# Mutations in a nanobody against the helical face of RaiA

The nanobody covered a mostly helical face of RaiA, a bacterial ribosome-associated translation inhibitor, where aromatic and small residues lay among charged side chains. All structures and binding effects described here were inferred by computation rather than observed.

The target sequence was: METPLQISFRNMDPSEAVEANVREKASKLERFFDRITSCRVVIEAPHRHHHKGKLYNVRIDLTVPGKELVVTHSGPGNHAHEDVYVAIRDAFGAAARQLEDHARKIREA

The starting nanobody was: DVQLVESGGGLVQPGGSLRLSCAASESISDDDLMAWYRQGPGEQRELVAVIFSSNFTRYADSVKGRFTISRDNAKNMVYLLMSNLRPEDTAVYYCNRLFDDPWGQGTQVTVSS

In silico complex, binder last:
């Protein structure tokens, strides 16, 4: 993993399993999108006392030449410990789509 | 969970070609990133090719120029056309969504002189 990767946890204790999952997916992303210069991932657990905090939320900030790409994705509402992994998977899928769109526009510009 | 079944592997001589197929049990969304992986004897599984759309494909350096990934969403199929095969391409090949962990049985490709 050559690109700087920062992982932050909000409203939850850090998790080695979650960190490993994020690092694996970020590594796959970097392998095919070699113009990424930084990646920041913020994982937020549901807030019990907050009216909109019932779902995991994953934010991915990517820096590429000339642009910052931001993806935010809420997890499912299944109230299962796997919900965070689904949120991470879906967030990385959205990030890959934005990177593809950006790369395509540069190539055609 | 979408069930993915790989086929088309076999024994081939160096320089030969094979086309692998991946059949999905349910519709593959246009938003899905589909991928081929492979695992050689005693090796870790490696990502070989990714397809998002006909105009967005990426390849590992070791296969670039020799392998072509494609998809046909109407048929729920993903393909890997392998050309100019080398003994080091010998592996079990797996199809999956890029970020999913469940794996099918794979299809064995053996390149042997």
């Amino acid at each position: 993993m050559e690109t700087p990767l920062q992982i932050s946890f909000r409203n939850m204790d850090p998790s080695e399993a979650v960190e490993a999952n994020v690092r694996e997916k970020a590594s796959k992303l970097e392998r095919f999108f070699d113009r990424i210069t930084s990646c920041r991932v913020v994982i937020e657990a549901p807030h019990r006392h907050h009216h909109k905090g019932k779902l995991y939320n994953v934010r991915i900030d990517l820096t590429v030449p000339g642009k910052e790409l931001v993806v935010t994705h809420s997890g499912p509402g299944n109230h299962a410990h796997e919900d965070v992994y689904v949120a991470i998977r879906d967030a990385f899928g959205a990030a890959a789509r934005q990177l593809e769109d950006h790369a395509r526009k540069i190539r055609e510009a | 969970d979408v069930q993915l079944v790989e086929s088309g592997g076999g024994l081939v001589q160096p320089g030969g070609s094979l086309r692998l197929s991946c059949a999905a049990s349910e519709s593959i969304s246009d938003d899905d990133l589909m991928a081929w992986y492979r695992q050689g004897p005693g090796e870790q599984r490696e990502l070989v090719a990714v397809i998002f759309s006909s105009n967005f494909t990426r390849y590992a350096d070791s296969v670039k120029g020799r392998f072509t990934i494609s998809r046909d969403n109407a048929k729920n199929m993903v393909y890997l056309l392998m050309s100019n095969l080398r003994p080091e391409d010998t592996a079990v090949y797996y199809c999956n969504r890029l970020f999913d962990d469940p794996w099918g049985q794979g299809t064995q490709v053996t390149v042997s002189s």

Residues were numbered sequentially along each chain, not by an antibody scheme. At the outset, the binder's framework Leu47 and CDR2 Val50 and Arg58 gathered around target Phe32. Binder Phe52 and Phe56 lay near target Glu100, while CDR3 Phe99 and Asp100 met the region around target Phe92 and Arg89. Each mutant was compared with its parent, the best design up to that point.

## Asp31→Glu/Arg58→Val

Asp31→Glu/Arg58→Val moved predicted binding in neither direction. In CDR1, Glu31 kept the backbone hydrogen bond to target Arg97. Val58 still touched target Phe32, losing the hydrogen bond to its backbone but also removing a positive charge near target Arg107. Binder Glu46 gained a salt bridge to target Arg31. These changes may have cancelled, and the parent was retained.

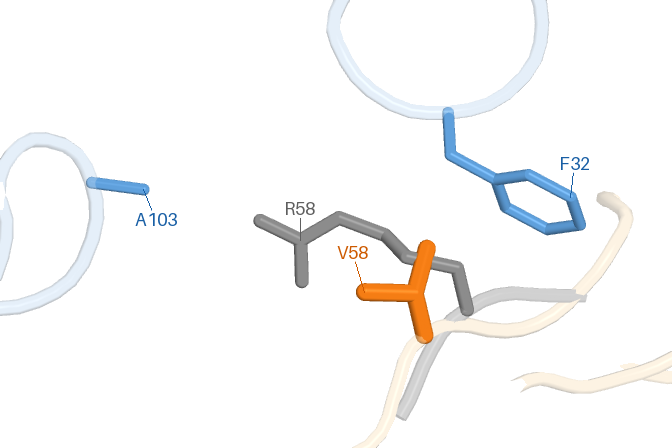
Arg58→Val beside target Phe32 and Ala103, with the old side chain gray, the new one orange and target residues blue. Each close-up shows one of several predicted models, with close polar atoms joined by dashes; a bond that most other predictions lack is treated as absent in the text.

## Asp31→Glu/Thr57→Ser

The predicted effect of Asp31→Glu/Thr57→Ser on binding was positive. The contacts did not explain it: position 31 kept its backbone bond to target Arg97, and CDR2 position 57 had no steady contact before or after. Both mutations were carried into the new parent.

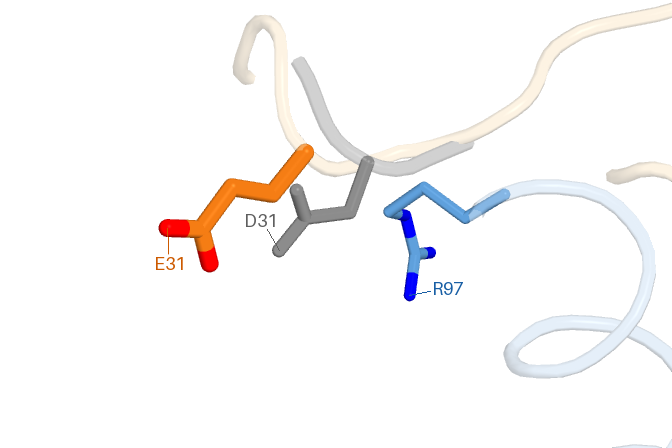
Asp31→Glu beside target Arg97.

## Leu33→Pro/Phe99→Arg

With Leu33→Pro/Phe99→Arg, modelled binding fell far below the parent's, and the mutant could not be placed reliably. CDR1 Leu33 had rested on target Gly93 and Arg97, and Phe99 on target Lys25, Lys28, Leu29, Phe92 and Gly93. Proline may have distorted CDR1, while arginine would bring positive charge into a greasy site edged by lysines.

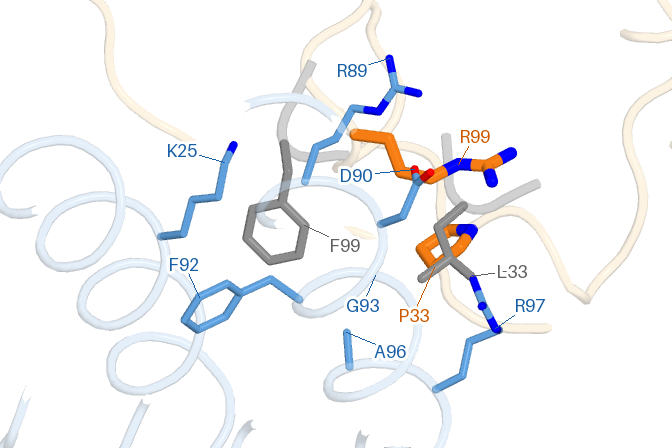
Phe99→Arg and Leu33→Pro with target Lys25, Phe92, Gly93 and Arg97.

## Phe52→Leu/Arg58→Gln

Predicted affinity for Phe52→Leu/Arg58→Gln declined from the parent's, and no dependable pose emerged. In this parent, Phe52 covered target Phe33, Ala96 and Glu100, while Arg58 lay against target Phe32 and Phe33 and formed a salt bridge with Glu100. Losing both the ring and the charge plausibly loosened CDR2.

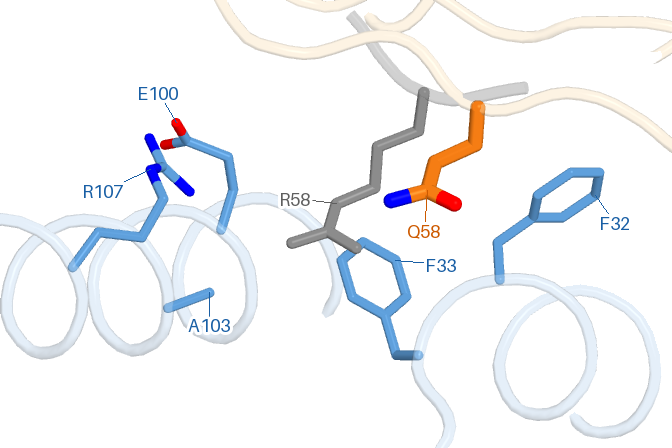
Arg58→Gln near target Phe32, Phe33 and Glu100.

## Phe52→Leu/Asp100→Pro

Following Phe52→Leu/Asp100→Pro, the binder was expected to bind much more weakly. Its position on the target was uncertain. Leucine again replaced the CDR2 ring, and proline, unable to keep the salt bridge to target Arg89, may also have constrained CDR3.

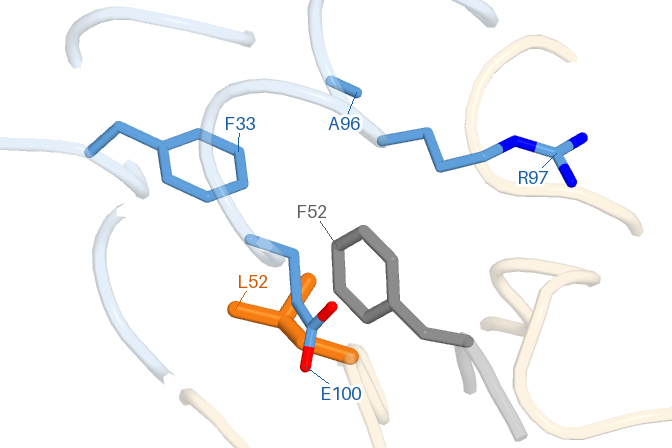
Phe52→Leu near target Phe33, Ala96 and Glu100.

## Phe52→Tyr/Phe99→Trp

Phe52→Tyr/Phe99→Trp sent predicted binding sharply downward, leaving no convincing pose. Both residues remained aromatic, but the added hydroxyl or the larger indole may not have fitted where phenylalanine lay close to target Ala96 and Gly93, respectively.

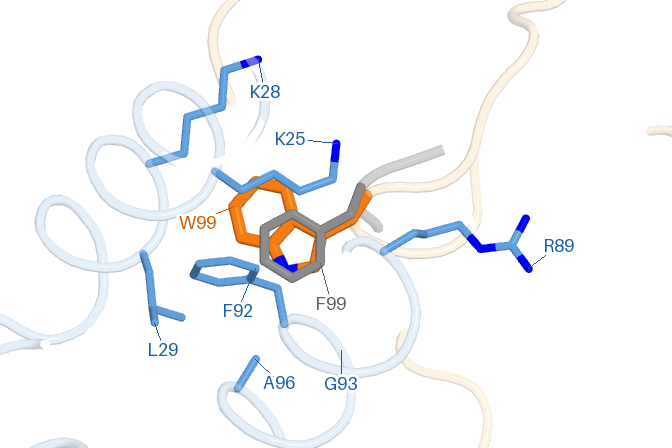
Phe99→Trp among target Lys25, Lys28, Leu29, Phe92 and Gly93.

## Arg58→Lys/Asp100→Asn

The computed effect of Arg58→Lys/Asp100→Asn on binding was negative. Lys58 stayed against target Phe32 and Phe33, and near the like charge of Arg107, but lost the backbone hydrogen bond and the Glu100 salt bridge. Binder Asn100 only grazed target Lys28 and Arg89. A new contact between binder Phe56 and target Glu100 apparently did not offset the lost polar interactions.

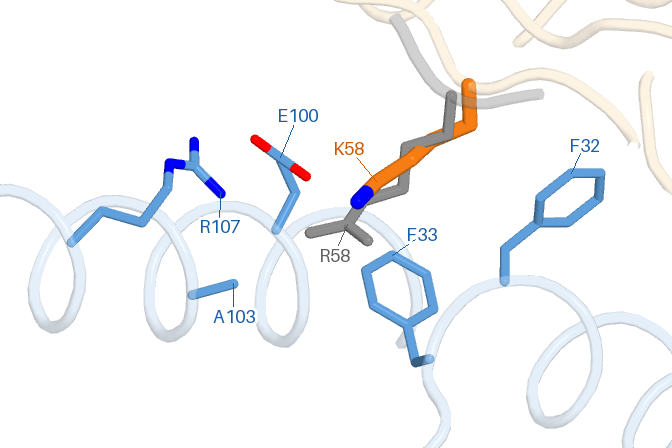
Arg58→Lys near target Phe32, Phe33, Glu100 and Arg107.

## Leu33→Phe/Arg58→Met

Leu33→Phe/Arg58→Met lowered modelled binding relative to the parent. The new ring touched target Ala96 and Arg97 instead of Gly93 and Arg97, and binder Phe52 lost Ala96, perhaps through crowding. Met58 retained only target Phe32, giving up arginine's polar interactions, while binder Phe56 reached target Glu100.

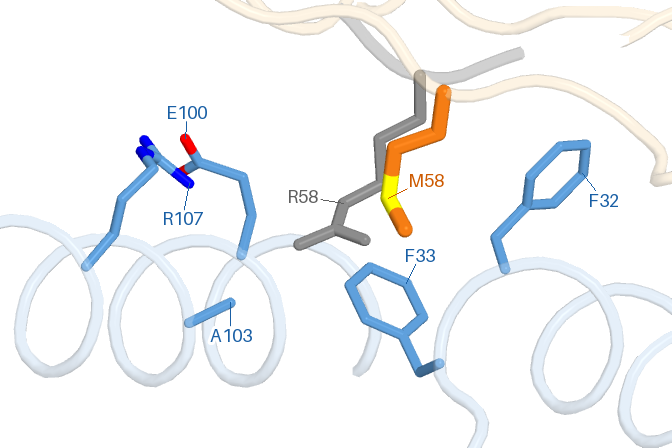
Arg58→Met near target Phe32, Phe33 and Glu100.

## Arg58→Asn/Phe99→Glu

For Arg58→Asn/Phe99→Glu, predicted affinity declined steeply and the binding mode was unresolved. Asparagine was probably too short to replace arginine's reach. Glutamate, although complementary to the nearby target lysines, would cover Leu29 and Phe92 poorly.

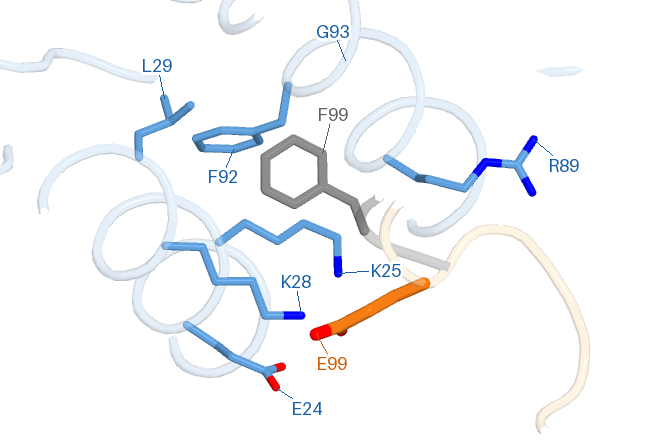
Phe99→Glu, with the mutant overlaid on the parent's pose, near target Lys25, Lys28, Leu29 and Phe92.

## Ser29→Thr/Leu33→Asp

Following Ser29→Thr/Leu33→Asp, the binder was predicted to bind much more strongly. Asp33 replaced leucine's nonpolar contacts with a salt bridge to target Arg97, which also gained a hydrogen bond from binder Ser53. Binder Arg58 settled against target Glu100 but lost its bond to the Phe32 backbone. Framework Ala60 reached target Phe32, while binder Leu47 and Phe99 left target Lys28.

CDR1 position 29 made no steady contact in either form, so charge pairing at Arg97 was the likelier explanation, although the mutations were not tested separately. Both were carried into the new parent.

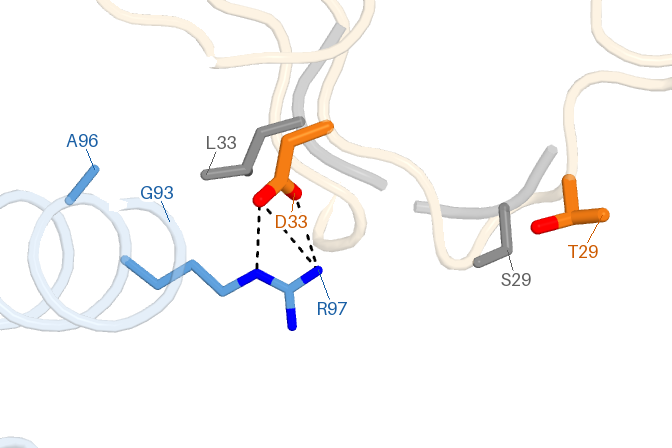
Leu33→Asp and Ser29→Thr with target Gly93, Ala96 and Arg97.

## Ser53→Thr/Asp100→Ala

Ser53→Thr/Asp100→Ala left predicted binding about level. Both Thr53 in CDR2 and binder Glu31 lost their hydrogen bonds to target Arg97, and Ala100 only brushed target Arg89 where aspartate had formed a salt bridge. These interactions therefore seemed dispensable in this parent, which was retained.

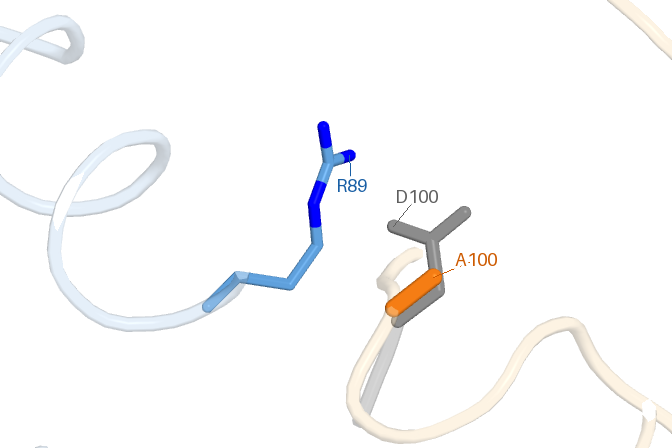
Asp100→Ala beside target Arg89.

## Glu31→Arg/Arg58→Ile

The modelled effect of Glu31→Arg/Arg58→Ile on binding was strongly negative. Binder Arg31 made no steady contact, possibly because target Arg97 repelled it, and the Ser53 hydrogen bond also disappeared. Ile58 kept both target phenylalanines but could not pair with Glu100, which binder Phe56 now touched.

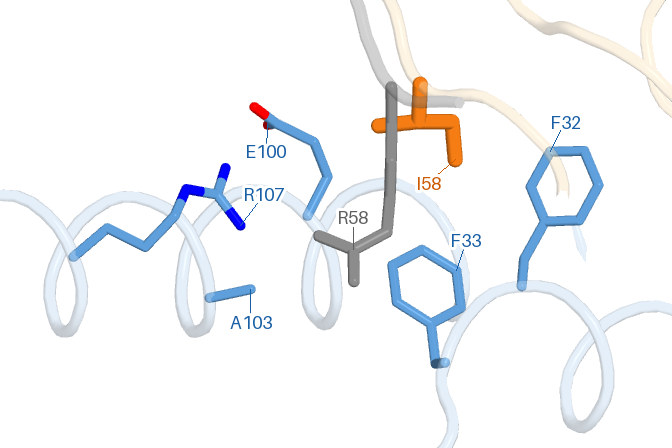
Arg58→Ile near target Phe32, Phe33 and Glu100.

## Asp33→Val/Ser53→Thr

With Asp33→Val/Ser53→Thr, computed binding dropped far below the parent's. Val33 touched target Arg97 without pairing with its charge, and Thr53 again made no hydrogen bond. CDR2 contacts rearranged, and framework Tyr37 left target Lys28. Because Ser53→Thr had been tolerated alongside Asp100→Ala, the lost Asp33 salt bridge was the more probable cause.

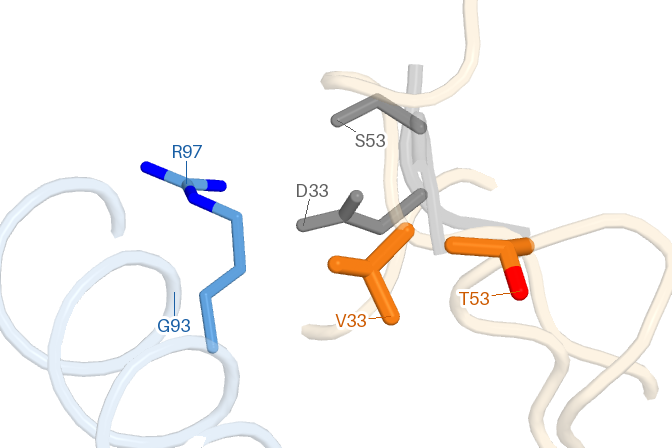
Asp33→Val and Ser53→Thr with target Gly93 and Arg97.

## Asp33→Ile/Arg58→Tyr

Predicted affinity for Asp33→Ile/Arg58→Tyr showed a large decline. Ile33 spread over target Gly93, Ala96 and Arg97, and Tyr58 lay against target Phe32 and Phe33, but both salt bridges were gone. The pose shifted, with binder Tyr37 gaining a hydrogen bond to target Lys28 and Ser53 losing its bond to Arg97. Nonpolar contact seemed a poor substitute for the charge pairs.

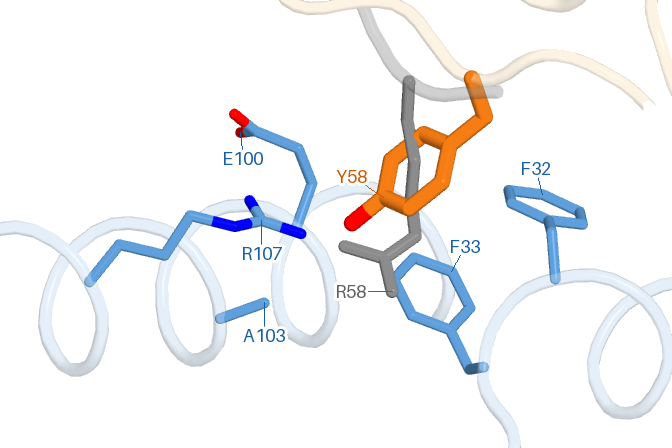
Arg58→Tyr near target Phe32, Phe33 and Glu100.

## Asp33→Trp/Phe99→Tyr

Following Asp33→Trp/Phe99→Tyr, the binder was expected to bind far more weakly, and no trustworthy pose was found. Tryptophan removed the charge facing target Arg97 and added bulk, while tyrosine may have introduced a hydroxyl with little room near target Phe92.

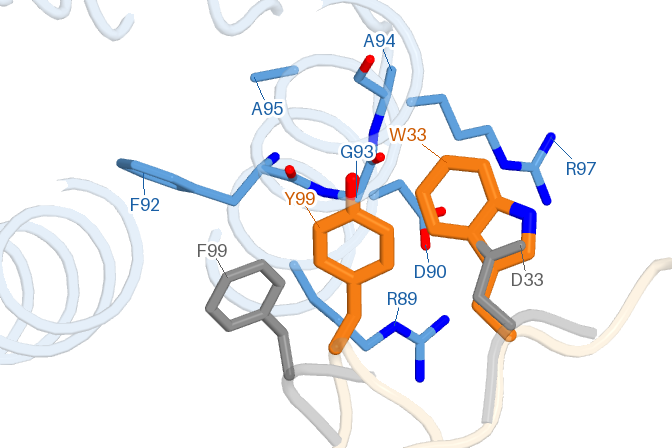
Phe99→Tyr and Asp33→Trp, with the mutant overlaid on the parent's pose, near target Phe92, Gly93 and Arg97.

## Phe52→Leu/Asp100→Asn

Phe52→Leu/Asp100→Asn shifted predicted binding steeply downward. Phe52 had spanned target Ala96, Arg97 and Glu100, whereas leucine reached only Glu100, and Ser53 lost its hydrogen bond. Binder Asn100 held target Arg89 by a hydrogen bond in place of the salt bridge. Since alanine had been tolerated at that position, the missing ring probably mattered more.

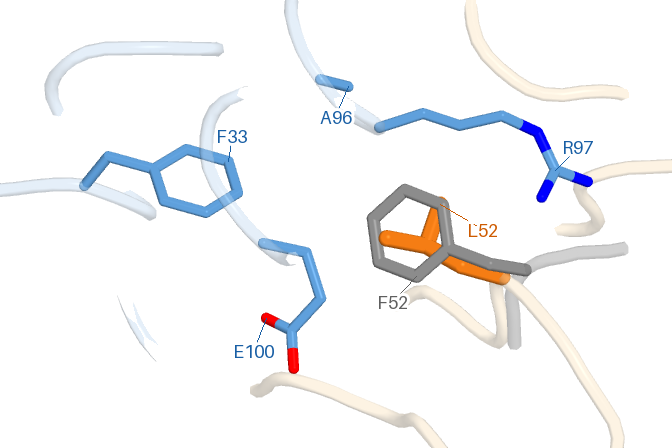
Phe52→Leu near target Ala96, Arg97 and Glu100.

## Phe52→Lys/Phe56→Tyr

The predicted effect of Phe52→Lys/Phe56→Tyr on binding was markedly negative, and the complex could not be modelled with confidence. Lysine exchanged a flat ring for a positive charge beside target Arg97. Tyrosine altered the ring that had rested on target Arg104, but its contribution could not be separated.

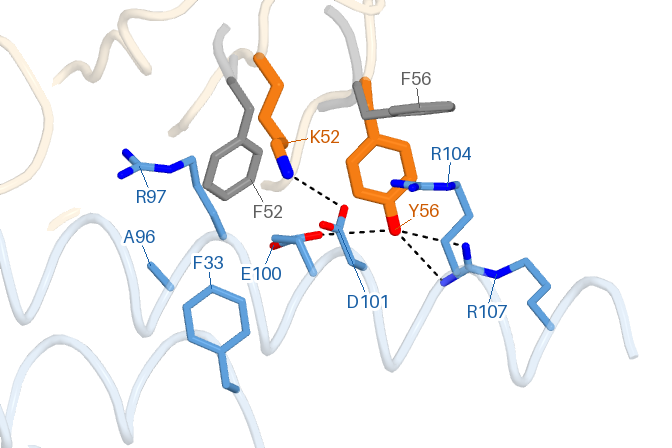
Phe52→Lys and Phe56→Tyr near target Arg97, Glu100 and Arg104.

## The final design and the preferences of RaiA

The best design carried Ser29→Thr/Asp31→Glu/Leu33→Asp/Thr57→Ser. It was predicted to bind far better than the starting nanobody, with moderate confidence in the modelled interface.

Its sequence was: DVQLVESGGGLVQPGGSLRLSCAASESITDEDDMAWYRQGPGEQRELVAVIFSSNFSRYADSVKGRFTISRDNAKNMVYLLMSNLRPEDTAVYYCNRLFDDPWGQGTQVTVSS

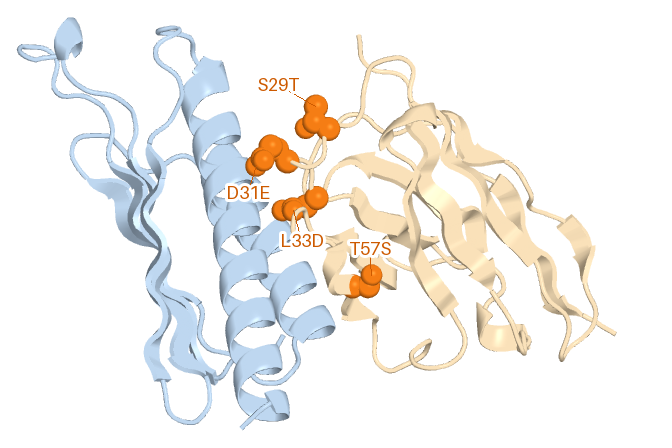
The final complex, with the target pale blue, the binder pale orange and side chains that differ from the start as orange spheres.

The predictions most clearly favored aspartate at binder position 33, paired with target Arg97 and accompanied by Glu31 and Ser53. They also favored phenylalanine at binder position 52, across target Ala96, Arg97 and Glu100, and at position 99, against target Lys25, Leu29, Phe92 and Gly93. Every mutant that replaced either ring fared worse, though each carried a second mutation.

Target Phe32 was suited by the nonpolar binder residues Leu47, Val50 and Ala60, together with Arg58, which could both cover the ring and pair with target Glu100. Valine had been tolerated at position 58 only in the starting design, which lacked that salt bridge. The pairing of binder Asp100 with target Arg89 appeared less important. Overall, the predictions argued against hydrophobic replacements for Asp33, positive charge near target Arg97, proline at the contacting loop positions tried, and changes to the size or polarity of binder Phe52 and Phe99.